Biochemist: What is the target, and what are we starting from?

Structural biologist: It is an AraC domain transcriptional regulator from Eubacteriales Family XIII, Incertae Sedis, possibly just one domain of it. Every structure and binding effect here comes from computational prediction, not measurement.

Biochemist: Here is the target sequence: MATLYDKNYELPKGCYGLTKPTYIVVTARIRAYPEFKRKIARIDDKSEINLTEDDILAKNCMQAFVDAIEAGTAWISEEYREPIWKYAIKHYEHGVTWEDIAEEYHYSSSHLRLQYVKFVYGVAFELGEII

And the starting 94-residue minibinder: VDLFPKLMRALAPLPGAGNPAEARAAIFNFLNENDEEINEVLDASDRQDDDDADDRGAAGAIITAFIEFLDDDFDDDDDDDTLERLLRLIERHQ

This is the structural model for those sequences.
């Protein structure tokens, strides 16, 4: 059970210093995950002879964000992945609060907030934004 | 509670003019290195947090305040003053 949410069984030490602006940027990148997926899908629907160099570059960039965000979910304990994902993607535009998530999933907001911080730091690590 | 001396030791290498990013790193590493004890403190706080009158849940409240310090979508930001207040809170409960 514990091994599924732990990327390497142990978190790297001393590499989790995020400045406030970097934390905010990473949360915004996570929120853009659905947009990245849609744009990649549109490029993938093109025939190979219609693909441009700009399409390939844009897809590679967006795919790197998608990969980092998905890899970051391993830093969340498995039972919390669904509620954290819902908050991370939807809270800004849909007005979803920690209290709404806590009530829906029957967790305390403190446990959820801890998992969310781990997720954001995990994505930041995968993006190379922290050392 | 054994956790707070560990946290204070993790923060002690920071200079008197330590910056908030280094403090955040120390706090995050502390929370991860003590994950089971942190979860136990939060669980205990949840069971006793029907009433804020006493020291019940004080450890949980302190841990929650540090989680909120790390969770930086909060809009107020005198980080140096916030961290100093949190450290004083720990000293009062040792």

Where does it sit?

Structural biologist: Its second and third helices lie against the target's helix running from S110 through Y121. The target's loop around E10 to L18 lies alongside.

Biochemist: I'm worried the binder replacement F28→H might wreck binding. Should I be?

Structural biologist: Yes, binding is predicted to worsen. In the binder's second helix, F28 rests against the target's V117, K118 and Y121. With histidine, the complex cannot be modelled reliably. A smaller, more polar ring probably suits that greasy surface poorly. We keep phenylalanine.

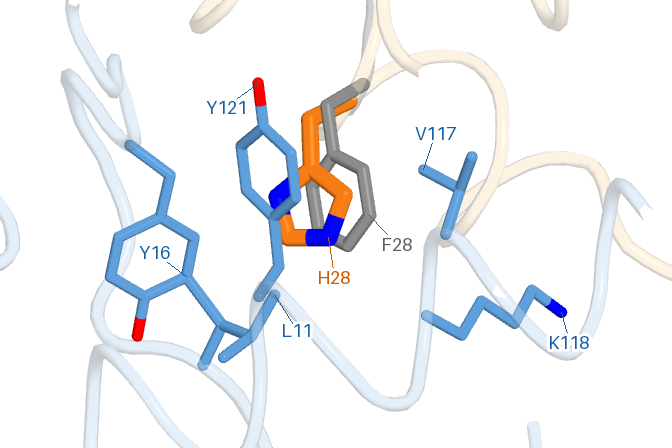
F28→H, with the old side chain gray, the new one orange, and target residues including V117, K118 and Y121 blue. Only one of the repeated predictions is pictured each time, with dashes for its possible hydrogen bonds; the text follows the consensus of the predictions, so the two can differ.

Biochemist: If I introduce I38→A, does binding go down?

Structural biologist: Yes, it is expected to drop, so I38 stays. This second-helix residue only grazes the target's L114, yet alanine leaves the binder's placement uncertain. That faint contact hardly explains it; perhaps isoleucine supports the binder's own fold.

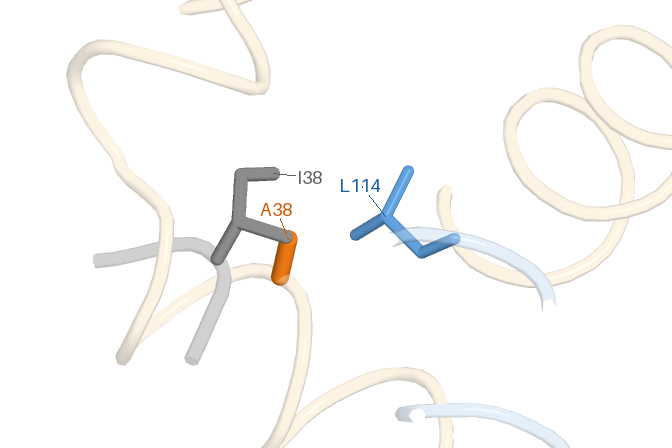
I38→A beside the target's L114.

Biochemist: Is the R24→K candidate a stronger or weaker binder than the best design so far?

Structural biologist: Stronger, by prediction, so we adopt it. Arginine, in the second helix, only brushes the target's L18, K20 and Y121. Lysine hydrogen-bonds to the L18 backbone, perhaps because its compact charged tip fits there better. The binder also gains contacts from A25 to the target's C15 and L70 to Y121, plus a hydrogen bond from D73 to T27.

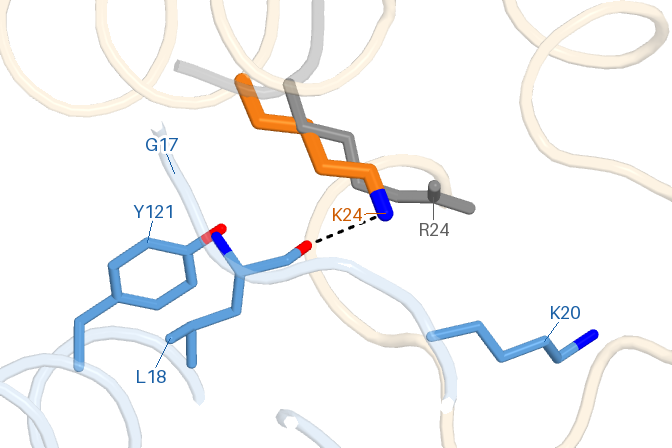
R24→K with the target's G17, L18, K20 and Y121.

Biochemist: How is binding affected by D71→M?

Structural biologist: Positively, in the prediction, and it carries forward. The third-helix aspartate hydrogen-bonds to the target's Y23, pairs with R113 and touches V117. Methionine instead nestles against R113, Y116 and V117. Covering this partly nonpolar patch apparently outweighs losing those polar bonds, along with the binder's E68 salt bridge and the recent L70 and D73 contacts.

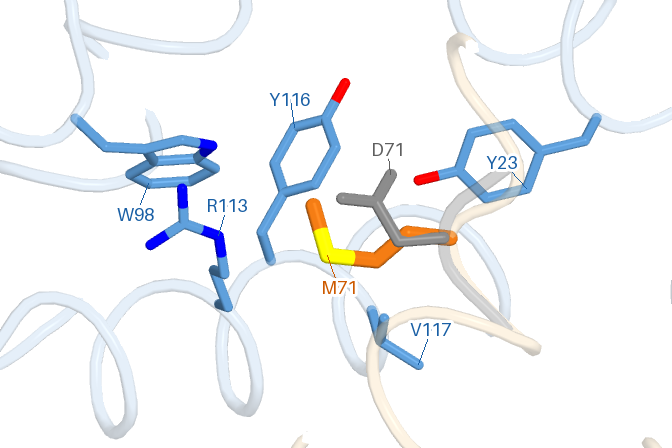
D71→M among the target's Y23, R113, Y116 and V117.

Biochemist: Does D72→N make the binder grip the target better?

Structural biologist: Yes, computed binding goes up, and we keep it. In the loop after the third helix, aspartate simply leans on the target's K20. Asparagine retains that contact and hydrogen-bonds to the backbone of L18 and K20. Its amide can donate hydrogen bonds, unlike a carboxylate, which may explain the gain. The binder's D77 also trades a backbone hydrogen bond with K20 for a salt bridge.

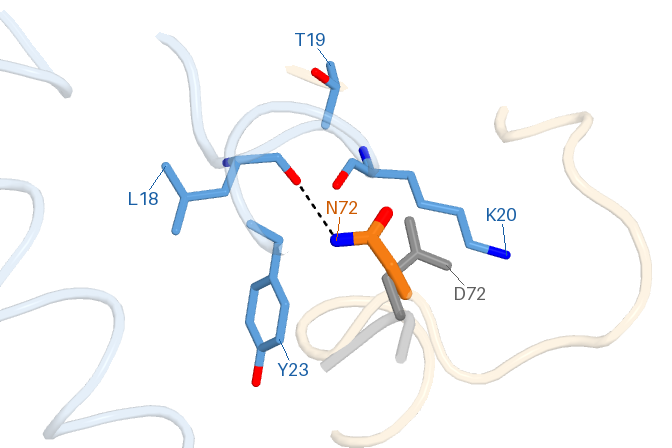
D72→N near the target's L18, T19, K20 and Y23.

Biochemist: Should I worry about E33→R?

Structural biologist: Yes, predicted binding weakens, so we leave it out. The second-helix glutamate sits near the target's like-charged E10, and arginine turns that into a salt bridge. The binder's D35 also gains a hydrogen bond to S77. However, its N39 loses a hydrogen bond to H111, and D77 its salt bridge to K20. Those losses may outweigh the local gain.

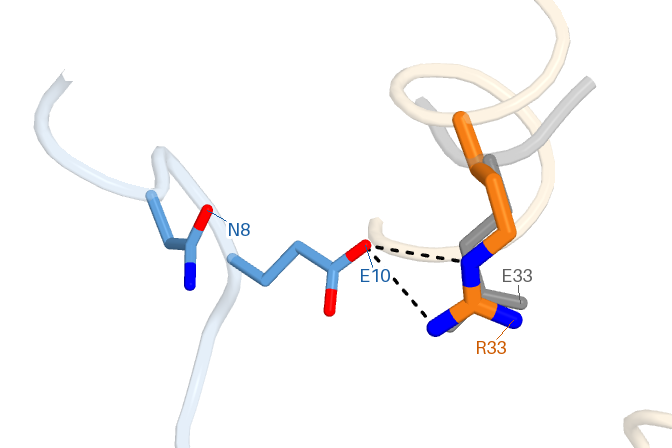
E33→R beside the target's N8 and E10.

Biochemist: Would A25→G lower binding?

Structural biologist: No, it is predicted to hold steady, and alanine stays. Its methyl group, on the second helix, touches the target's C15. Glycine only skims L11, C15 and G17, and the binder's N29 loses contact with E10. These small contacts seem dispensable.

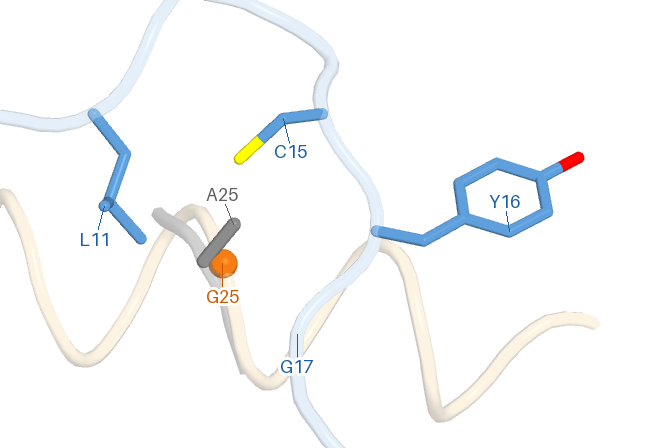
A25→G facing the target's L11, C15, Y16 and G17.

Biochemist: Is D35→E + A65→Q + E68→D stronger or weaker than the best design so far?

Structural biologist: Stronger, as modelled, and all three carry forward. In the second helix, the longer E35 keeps the salt bridge to the target's K118 and adds hydrogen bonds to S77 and Q115. In the third, D68 forms a salt bridge with R113, which glutamate scarcely reached, while position 65 has no lasting target contact either way.

Elsewhere, the binder's N39 now bonds to H111 through backbone, E33 loses contact with E10, and D77 loses its K20 salt bridge. The added polar bonds plausibly help, but no replacement can take sole credit.

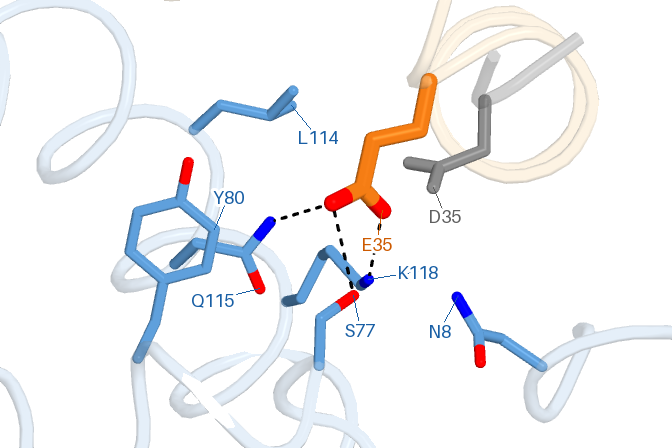
D35→E with the target's S77, Q115 and K118.

Biochemist: What does R92→Q do to binding?

Structural biologist: Very little, by prediction, so arginine stays. Neither side chain at this fourth-helix position makes sustained contact with the target.

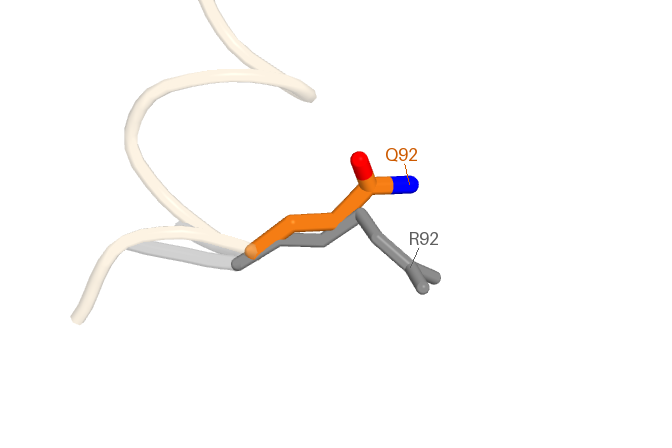
R92→Q, with no target residue close enough to draw.

Biochemist: Does N19→E + N32→S + I67→K improve binding?

Structural biologist: No, it is predicted to bind far worse, and we discard the set. The binder's loop residue 19 loses contact with the target's Y16. In the second helix, serine gives up N32's hydrogen bonds to K118 and the Y9 backbone. In the third, I67 rests on L114, whereas lysine lies against R113 and V117, and the binder's D68 and D73 lose their R113 salt bridges. A positive charge beside R113 is a plausible culprit, but it is not tested alone.

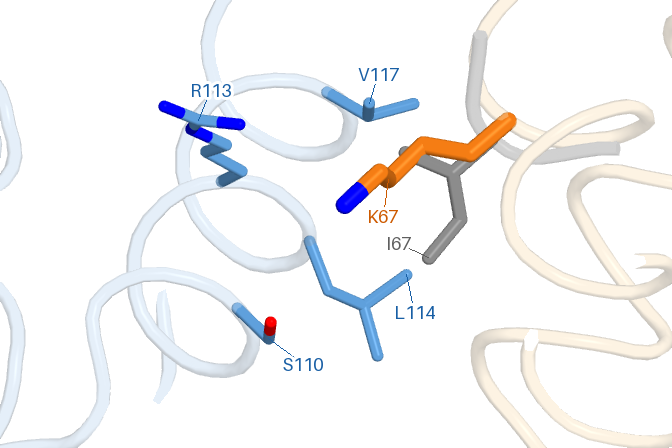
I67→K near the target's S110, R113, L114 and V117.

Biochemist: Might E33→R hurt binding on the current design?

Structural biologist: No, here the prediction leaves binding about unchanged, and we keep glutamate. Arginine again replaces repulsion with a salt bridge to the target's E10, this time without losses elsewhere. An exposed charge pair may gain little over contact with water.

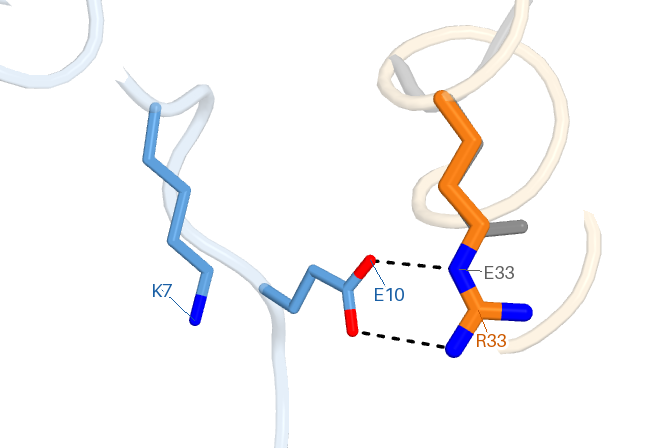
E33→R beside the target's K7 and E10.

Biochemist: If I introduce F28→T, does binding drop?

Structural biologist: Yes, sharply, in the prediction, so phenylalanine remains. Its ring now touches the target's L11, W75, V117, K118 and Y121. Threonine reaches only L11 and Y121, and a new backbone hydrogen bond between the binder's L70 and Y121 does not compensate. Together with histidine, this suggests the pocket needs a large nonpolar side chain.

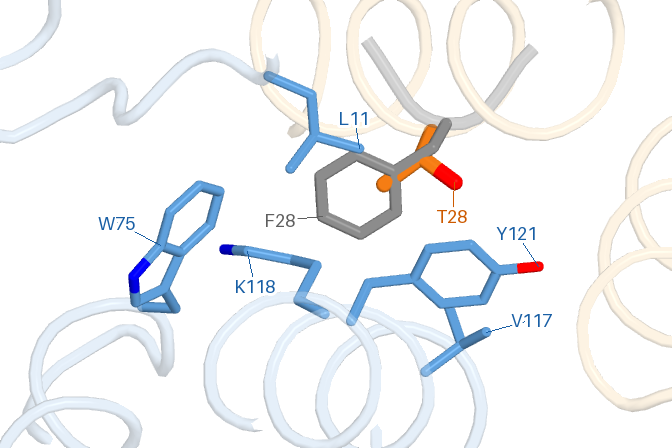
F28→T among the target's L11, W75, V117, K118 and Y121.

Biochemist: Is N32→T stronger or weaker than the best design so far?

Structural biologist: Neither, it is computed to be about on par, and N32 stays. Threonine touches the target's K118 but loses the hydrogen bonds to it and the Y9 backbone. Those bonds appear optional, so their loss alone probably does not explain the earlier set containing serine.

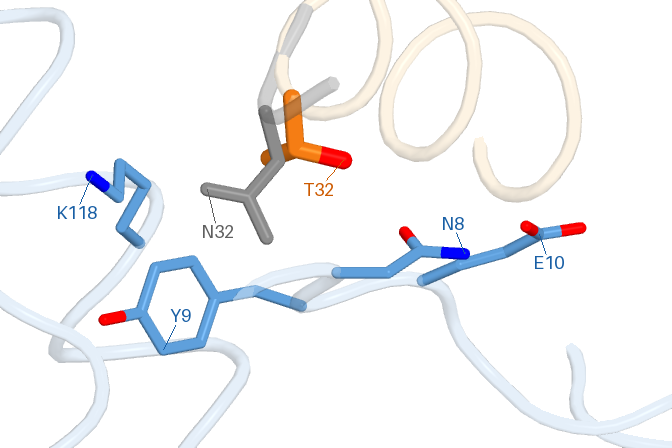
N32→T with the target's N8, Y9, E10 and K118.

Biochemist: How does binding respond to D68→K?

Structural biologist: Hardly at all, as predicted, and we retain aspartate. Lysine has no steady target contact. The binder's D68 and D73 salt bridges to the target's R113 vanish, as does M71's contact with it, while N19 gains a hydrogen bond to Y16. Pairing with R113 therefore seems less important than it looks.

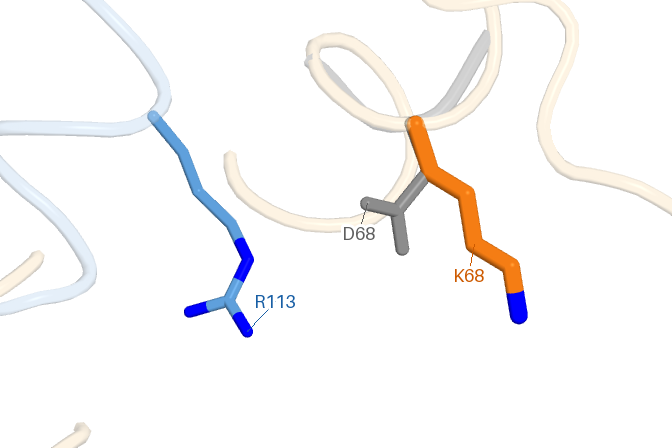
D68→K near the target's R113.

Biochemist: Does N19→Q make it bind better?

Structural biologist: No, expected binding stays about the same, so we keep asparagine. It lies against the target's Y16, which the longer glutamine only brushes. That loop contact appears to contribute little.

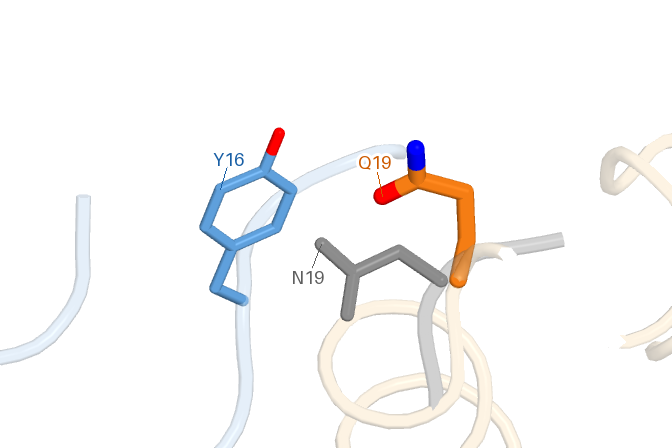
N19→Q beside the target's Y16.

Biochemist: Should I be worried about N19→S + N39→V + D46→I?

Structural biologist: Yes, binding is predicted to worsen, and we leave them out. Serine only skims the target's Y16. In the second helix, V39 touches H111 without the backbone hydrogen bond, and I46 touches S108 but loses aspartate's hydrogen bonds to S108 and S110. The binder's D43 also loses its bond to H111, and L70 its Y121 contact, despite new bonds from T64 to S110 and D77 to K20. Nonpolar side chains probably suit this polar patch poorly, though the replacements cannot be separated.

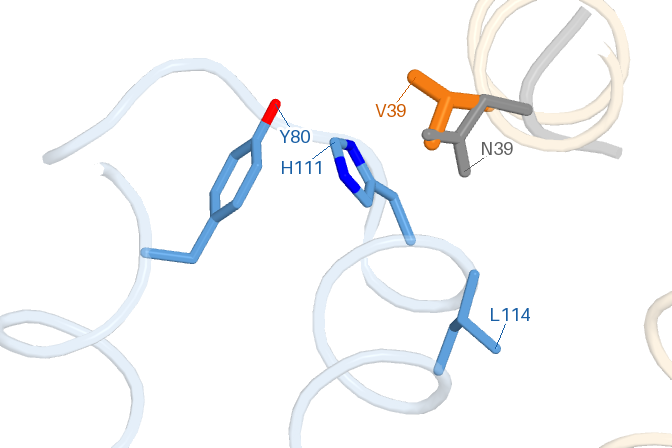
N39→V with the target's Y80, H111 and L114.

Biochemist: Which design is best overall?

Structural biologist: The one carrying R24→K + D35→E + A65→Q + E68→D + D71→M + D72→N. It is predicted to bind far better than the start, with a confidently modelled interface.

Its sequence is: VDLFPKLMRALAPLPGAGNPAEAKAAIFNFLNENEEEINEVLDASDRQDDDDADDRGAAGAIITQFIDFLMNDFDDDDDDDTLERLLRLIERHQ

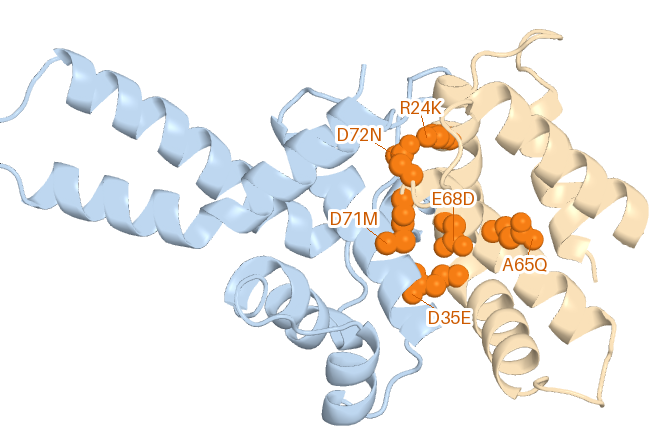
The final complex, with the target pale blue, the binder pale orange, and side chains that differ from the start as orange spheres.

Biochemist: So what does this target want from a binder?

Structural biologist: The predictions favor a nonpolar center: phenylalanine at binder position 28 against the target's L11, W75, V117, K118 and Y121, and methionine at 71 against Y116 and V117. They favor keeping isoleucine at 38 and, less certainly, at 67, both near L114.

Around that, they favor hydrogen-bond donors for the target's backbone near L18, namely lysine at 24 and asparagine at 72. With evidence only from combined replacements, they also favor glutamate at 35 facing K118, and polar residues at 39 and 46 facing S108, S110 and H111.

Binder positions 19, 25, 32, 68 and 92 tolerate the single replacements tried. The predictions argue against smaller or more polar residues at 28, alanine at 38 and possibly a positive charge at 67, and against assuming that an extra salt bridge, as at 33, will strengthen binding.